The starting design is a 94-residue minibinder set against the edge of a β-sheet in its target, a barstar (barnase inhibitor) domain-containing protein from Rhodocyclales. The target sequence may represent just one domain of that protein.

Target: MNPAAFARLLEDFERAGVYHLTPGGMDALAQACAQADLHLIQIPLKETPRMADALAILTQATQCPAHEGAHLDDLAEMLSDFSWLPANGYVLLVEDADNLIASEPSGVQKLLEAFQTACHHWQGQEIPFWAFIGLRGDGVALLPMIG

Starting design: SNYKLVNSMKISKEEAKELGLDSDDGAIFQYGKNKFAVVVEDDGDFEIAQFKTLKDLKNFLIEEYGYDEDDLEFFVRLNIPKELKEILEELERR

In silico complex, binder last:
Amino acid sequence: MNPAAFARLLEDFERAGVYHLTPGGMDALAQACAQADLHLIQIPLKETPRMADALAILTQATQCPAHEGAHLDDLAEMLSDFSWLPANGYVLLVEDADNLIASEPSGVQKLLEAFQTACHHWQGQEIPFWAFIGLRGDGVALLPMIG
Amino acid sequence: SNYKLVNSMKISKEEAKELGLDSDDGAIFQYGKNKFAVVVEDDGDFEIAQFKTLKDLKNFLIEEYGYDEDDLEFFVRLNIPKELKEILEELERR
Repeated sequence: MNPAAFARLLEDFERAGVYHLTPGGMDALAQACAQADLHLIQIPLKETPRMADALAILTQATQCPAHEGAHLDDLAEMLSDFSWLPANGYVLLVEDADNLIASEPSGVQKLLEAFQTACHHWQGQEIPFWAFIGLRGDGVALLPMIG
Repeated sequence: SNYKLVNSMKISKEEAKELGLDSDDGAIFQYGKNKFAVVVEDDGDFEIAQFKTLKDLKNFLIEEYGYDEDDLEFFVRLNIPKELKEILEELERR
């Protein structure tokens, strides 16, 4: 995967949003984030079939000090306030989400909707927020659609 | 052709800009299960083309727009503007 393509994407504020990432793109994305001085938050979900465990991992990865945003209903609010992580922009990289999607597709849909809400919030403040959902499996993305 | 096109339409540069679609690298969207779209510049205007698979979309870009396989970056946007989604769904019904 070509890091230059991610660098061009991440430089375009108008394209900030929620994306599916094809296999093999994670290292290139991480390199592009470092070059663009964007704060990368990696959320490793390998062998994580349950939403409660996924939310705990996400909360830990964001280093949320006292926030109770581990519940889906509060996730967008948590992702819209990174006062403990000041940065020029944020990149959320969910890795290996295959088991979670297979086990809890409705929960993943709500997760993606929270990501979209956070993207919209940050856009209003002119700060880029990117969310990428990576799958480990070999297949066409079977991600639930954002409604 | 080594791809199965579902449907396509051409929009002006002004229409593409109003939809936030005037990108240099082509924008790839997923708007449903087995529903993919690409927006690509064509002679100052833009083409919106629909496919059931990313493979067909990729082959379309290679054959019709001369993309090199090494230049294709597959990051598919999942959050599409509501107006674009409505256009894609109506185009599919034609």

Binder residues 74 to 78, comprising the fifth strand and its flanking loop residues, run alongside the target's V18 to T22. Backbone hydrogen bonds pair the binder's F74, V76 and L78 with the target's T22, H20 and V18, respectively. Nearby, the binder's F75 rests on the target's F6, L9 and Y19. On the binder's periphery, S23 and D25 meet the target's R15 and R8, while Q30 and F36 lie against its M145 and V140.

The structures are computed, and every effect on binding is a judgment from a predicted interface, not a measurement. Each round edits the template, the best design so far, and is compared with it.

## Round 1: R77->Y

R77->Y is expected to reduce affinity sharply. In the template, R77 lies against the target's Y19 and hydrogen-bonds to the backbone of its A16. With tyrosine, no reliable binding pose emerges. A ring could plausibly still meet Y19, but it probably cannot replace a flexible arm tipped with hydrogen-bond donors.

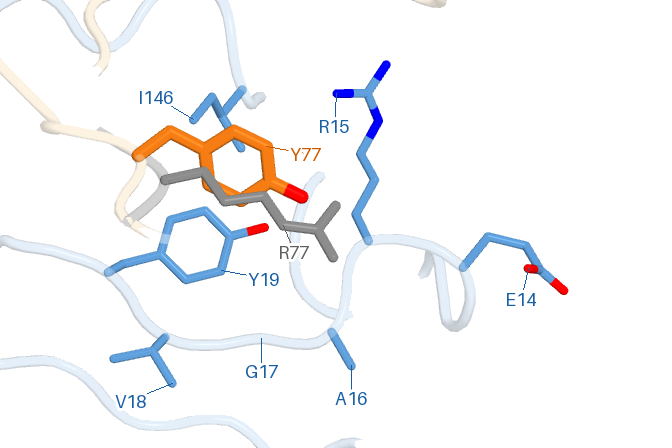
R77->Y near the target's A16 and Y19, with the old side chain in gray, the new one in orange and target residues in blue. Each close-up shows one of several predicted models, with close polar atoms joined by dashes; some don't hold up in repeat predictions, and the text doesn't count them.

## Round 2: F74->N/L78->W

The pair F74->N/L78->W ranks far worse. These positions flank the paired strand: F74 bonds to the target's T22 through its backbone, while L78 nestles among the target's V18, Y19, H20, L143 and I146. The edited binder cannot be placed with confidence. Tryptophan may be too large for the leucine's space, although this round cannot separate the two edits.

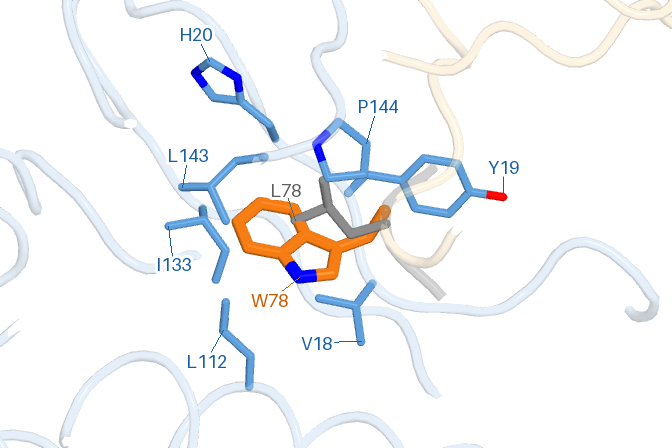
L78->W with the target's V18, Y19, H20 and L143.

## Round 3: N79->Q

With N79->Q, predicted binding is much weaker. N79, in the loop after the strand, touches the target's G17, V18 and Q116 and hydrogen-bonds to the V18 backbone. Glutamine offers the same amide one carbon farther out, yet the complex no longer takes a dependable shape. This suggests that the amide's reach matters as well as its chemistry.

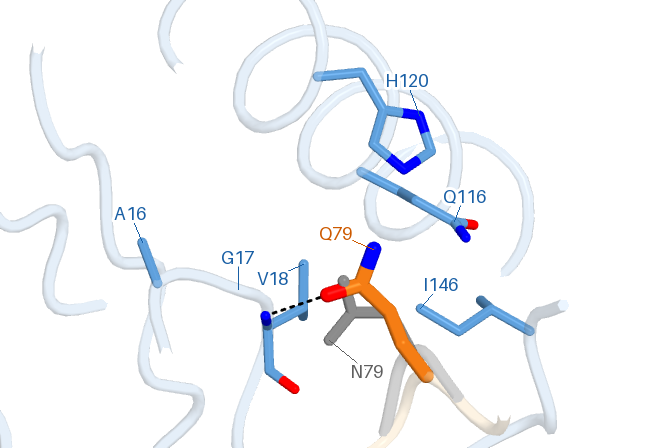
N79->Q with the target's G17, V18 and Q116.

## Round 4: L78->F

L78->F is predicted to be strongly deleterious. The leucine's contacts with the target's V18, L143, I146 and their neighbors give way to an uncertain pose. Phenylalanine is also hydrophobic, so shape is the likelier problem. A broad, rigid ring may hold the strands apart just where the backbone of residue 78 meets V18.

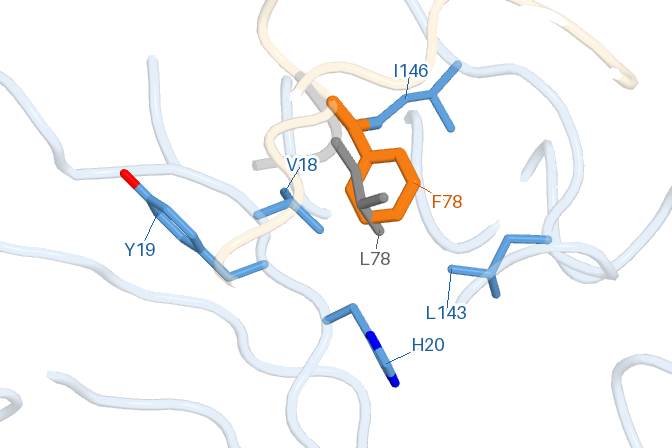
L78->F among the target's V18, Y19, H20, L143 and I146.

## Round 5: E73->I

E73->I is expected to hurt. The glutamate, in the loop leading into the strand, rests against the target's N2 and A5. Isoleucine touches the target's M1 instead, and the binder shifts position. A hydrophobic branch may be a poor substitute for a carboxylate beside the target's N-terminus, though the contacts do not settle the cause. The starting design remains the template.

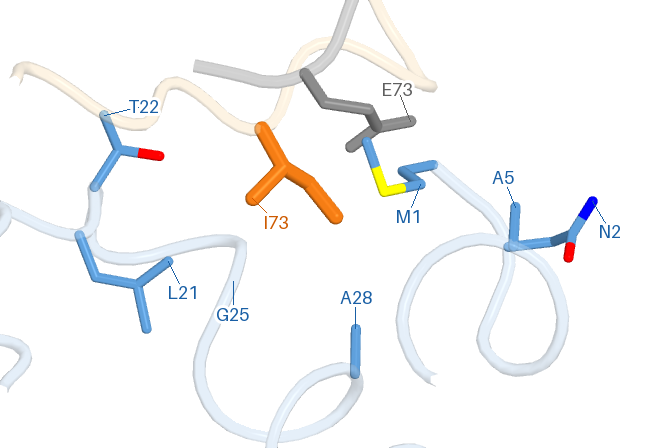
E73->I near the target's M1, N2 and A5.

## Round 6: L78->I

L78->I is expected to enhance affinity. Isoleucine keeps the backbone pairing with the target's V18 and the packing against V18 and I146. It gives up contact with the target's Y19, H20 and L143 and reaches L112 instead.

Leucine and isoleucine are the same size, but isoleucine branches closer to the backbone and favors an extended conformation. That may suit the end of a paired strand, while avoiding the bulk of the rings tried here. The design with I78 becomes the template.

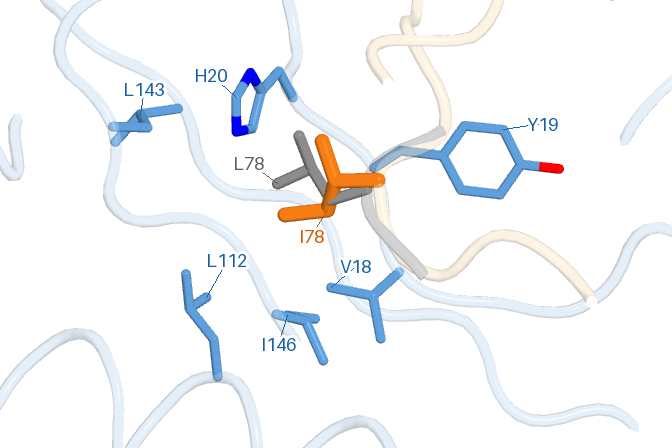
L78->I among the target's V18, L112, L143 and I146.

## Round 7: D24->F/K55->E

Predicted binding is stronger with D24->F/K55->E. Neither original residue touches the target consistently. The new F24, in a loop, lies against the target's R15, while E55, in the binder's second helix, stays clear of the interface. The binder's S23 and D25 gain backbone hydrogen bonds with R15, its E73 picks up the target's M1, and its I78 loses L112.

An aromatic face is a good partner for arginine, which makes F24 an appealing explanation. However, E55 also makes the binder more negative, and neither edit is tested alone. Both enter the template.

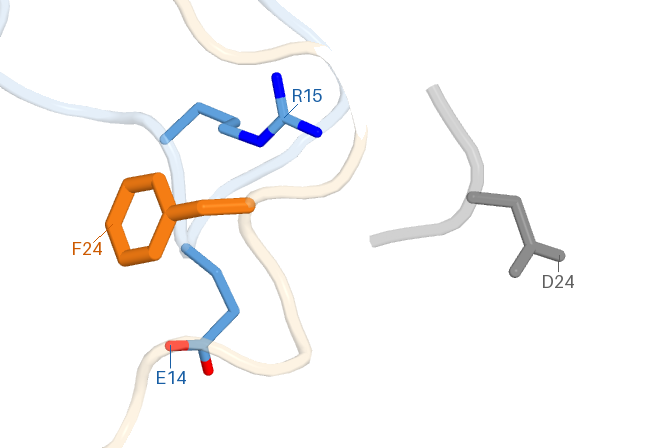
D24->F beside the target's E14 and R15, with the old binder laid onto the new pose.

## Round 8: E73->R

E73->R ranks much worse. In this template, E73 touches the target's M1 and A5 and hydrogen-bonds to the backbone of N2. Arginine leaves the binder without a well-defined placement. Both replacements tried here remove a carboxylate, and this one also brings positive charge toward a region containing the target's R8 and R15, which may explain its larger penalty.

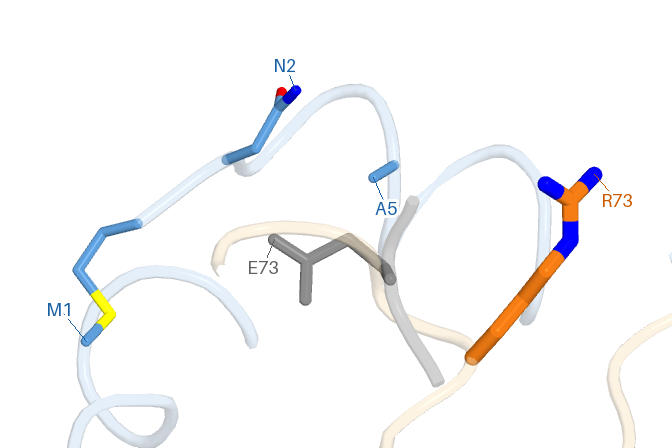
E73->R near the target's M1, N2 and A5.

## Round 9: R77->S

R77->S is expected to hurt badly. The template's R77 now hydrogen-bonds to the backbones of both R15 and A16 on the target, while still lying against Y19. No credible pose is found with serine. Its hydroxyl can donate a hydrogen bond, but is probably too close to the binder's backbone to reach the same partners.

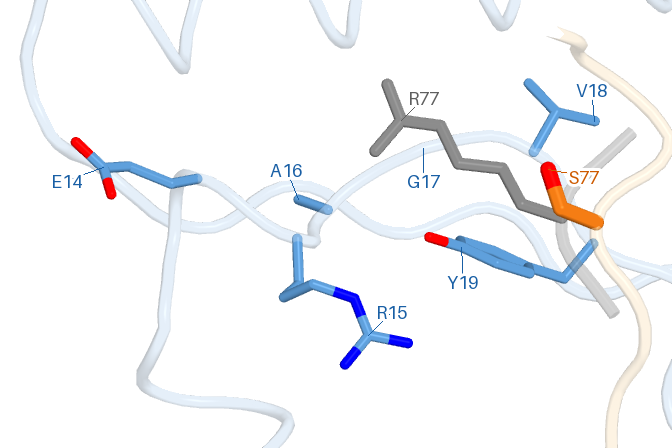
R77->S near the target's R15, A16 and Y19.

## Round 10: R77->W

Predicted binding is far weaker with R77->W. Arginine's links to the target's R15, A16 and Y19 give way to an unresolved arrangement. Tryptophan supplies both bulk and an NH donor, but that donor is fixed in a rigid ring and presumably cannot be aimed at the target's backbone in the same way.

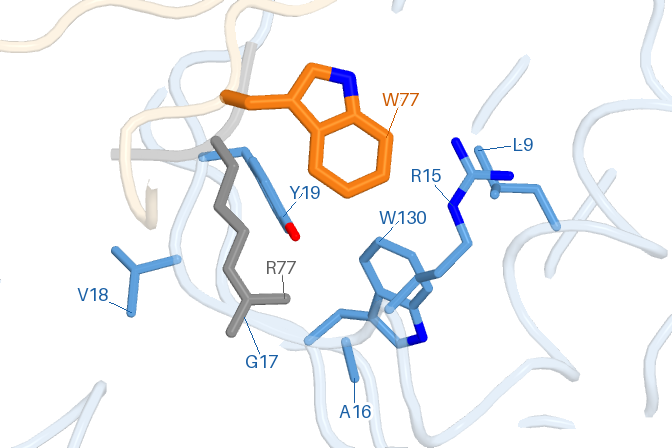
R77->W with the target's L9, R15, A16, Y19 and W130.

## Round 11: R77->L

R77->L is predicted to be highly deleterious, and again the binder has no convincing position. Leucine might imitate the hydrocarbon stem of arginine against the target's Y19, but its side chain cannot hydrogen-bond to R15 or A16. Nonpolar contact alone appears insufficient here.

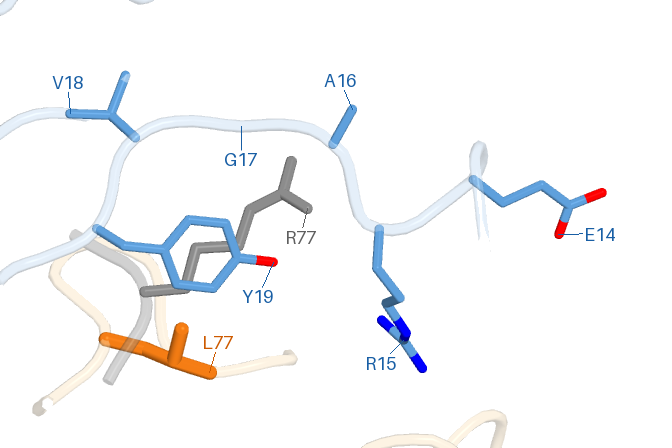
R77->L near the target's R15, A16 and Y19.

## Round 12: R77->Y

R77->Y, now made on the template carrying F24, E55 and I78, is expected to reduce affinity greatly. As in round 1, the pose cannot be trusted. The gains made elsewhere apparently do not compensate for removing arginine's bonds to the target's backbone.

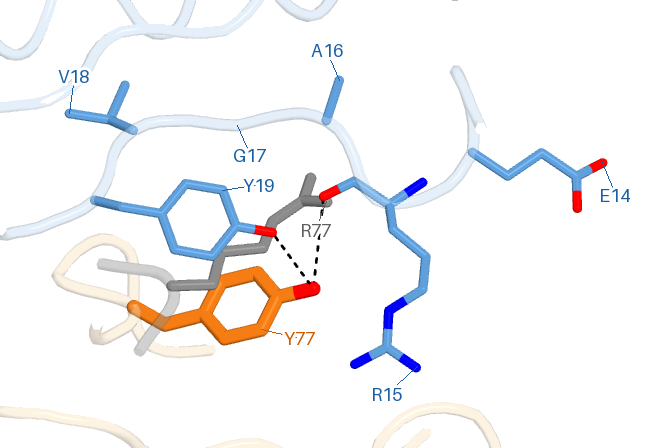
R77->Y beside the target's R15, A16 and Y19.

## Round 13: F24->Y/R77->A

F24->Y/R77->A ranks far below the template. This time the contacts can be followed. Y24 lies on the target's R15 as F24 did, and A77 still touches the target's Y19. The hydrogen bonds from position 77 to R15 and A16 disappear, as does the contact between the binder's E73 and the target's M1.

Given the other results at position 77, the missing bonds are the likeliest cause, although a cost from Y24 cannot be excluded.

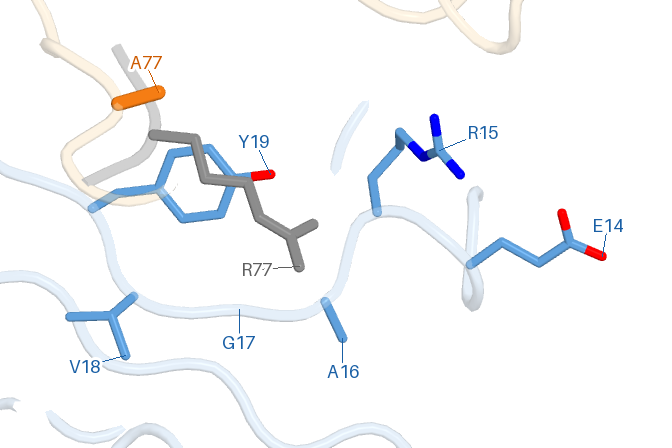
R77->A with the target's R15, A16 and Y19.

## Round 14: F74->A

F74->A is predicted to be beneficial. Although F74 bonded to the target's T22 in the starting design, it has no consistent contact in the current template. Alanine restores the backbone hydrogen bonds with T22 and touches the target's M1. The binder's E73 exchanges M1 for a salt bridge with the target's R15, and its I78 regains L112. Meanwhile, the binder's S23 and D25 lose their backbone bonds with R15.

Removing a ring that does no steady packing may let this end of the strand settle against the target. Backbone bonds need no large side chain to form. A74 is carried into the template.

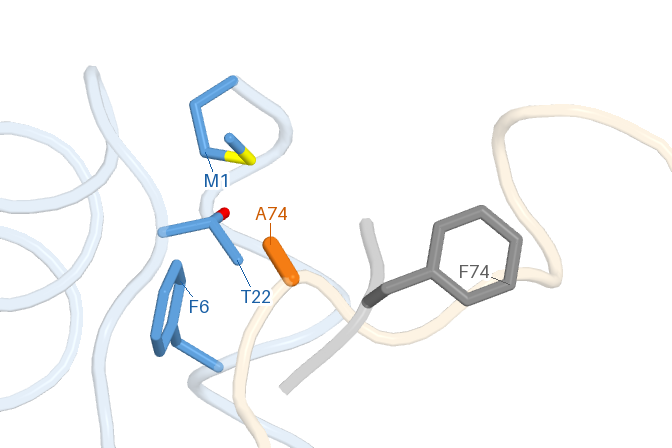
F74->A near the target's M1, F6 and T22, with the old binder laid onto the new pose.

## Round 15: Q30->V/F36->W

Q30->V/F36->W is expected to hurt considerably. Q30, on the binder's second strand, hydrogen-bonds to the backbone of the target's V140 and lies against V140 and M145. Valine only grazes V140. On the third strand, W36 keeps the contact with V140 that F36 made, and the binder's S23 regains a backbone bond with the target's R15.

Losing glutamine's reach and amide is a plausible cause, but the larger ring at position 36 may share the responsibility.

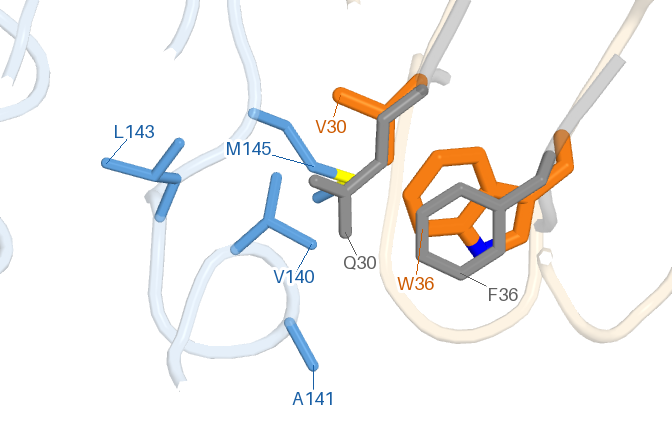
Q30->V/F36->W with the target's V140, A141, L143 and M145.

## Round 16: V76->N/N79->T

With V76->N/N79->T, predicted binding is much weaker. V76 pairs with the target's H20 in the middle of the strand, and N79 bonds to the backbone of the target's V18. The edited design yields no trustworthy pose. Asparagine favors strands less than valine does, and threonine lacks the amide of N79, so either edit could be responsible.

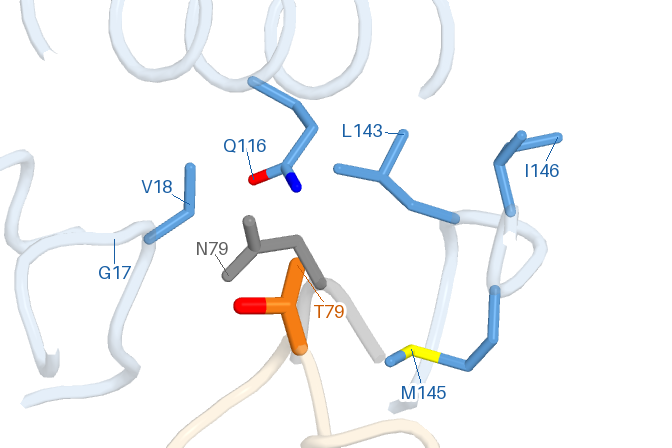
N79->T near the target's G17, V18 and Q116.

## Round 17: N79->L

N79->L is expected to reduce affinity substantially. Leucine keeps contact with the target's Q116 and reaches L112 and M145, but leaves G17 and V18, losing the hydrogen bond. The binder shifts, bringing its K33, E73 and I78 against the target's A141, A5 and V140, respectively. In exchange, its F24 leaves R15, its F36 leaves V140, and its Q30 loses the bond to the V140 backbone.

Leucine resembles asparagine in size but has no polar group. Together with the glutamine result, this suggests that a short amide helps hold the binder in register. The template stays as it is.

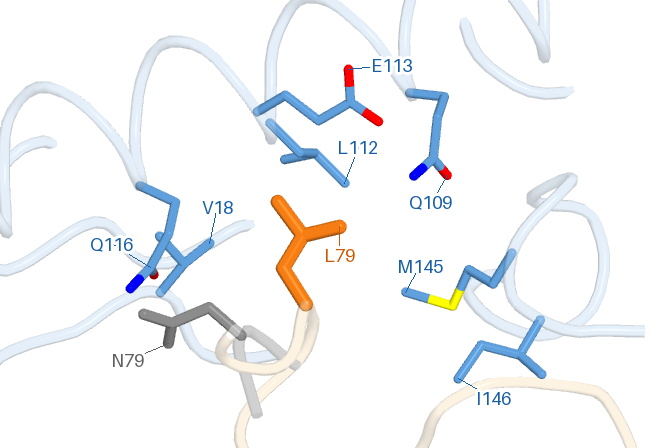
N79->L with the target's V18, L112, Q116 and M145.

## What the target asks of a binder

The best design is the template from round 14, carrying D24->F/K55->E/F74->A/L78->I. It ranks far better than the start, and its interface is predicted with confidence.

Final design: SNYKLVNSMKISKEEAKELGLDSFDGAIFQYGKNKFAVVVEDDGDFEIAQFKTLEDLKNFLIEEYGYDEDDLEAFVRINIPKELKEILEELERR

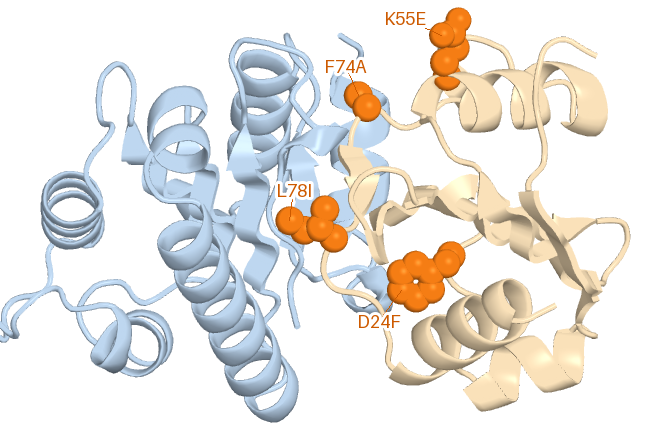
The final complex, with the target in pale blue, the binder in pale orange and side chains that differ from the start as orange spheres.

The predictions favor a binder that extends the target's sheet, pairing binder positions 74, 76 and 78 with the target's T22, H20 and V18. Alanine is preferred to phenylalanine at 74, and isoleucine at 78 fits against the target's V18, Y19, L112 and I146. The binder's V76 supports the pairing and its F75 covers the target's F6, L9 and Y19, though V76 is changed only in combination and F75 is never tested.

The predictions also favor polar side chains that reach the target's backbone: arginine at 77 for R15 and A16, and asparagine at 79 for V18. Around this core, they support glutamate at 73 and an aromatic ring at 24, both meeting the target's R15, although the gain with F24 is not separated from that of E55. Glutamine at 30 and phenylalanine at 36 are best kept together against the target's V140.

The changes they disfavor are aromatic bulk at 78, a hydrophobic or positive side chain at 73, lengthening or removing the amide at 79, and every replacement tried for R77. On this target, added hydrophobic contact is not expected to make up for a lost, well-placed hydrogen bond.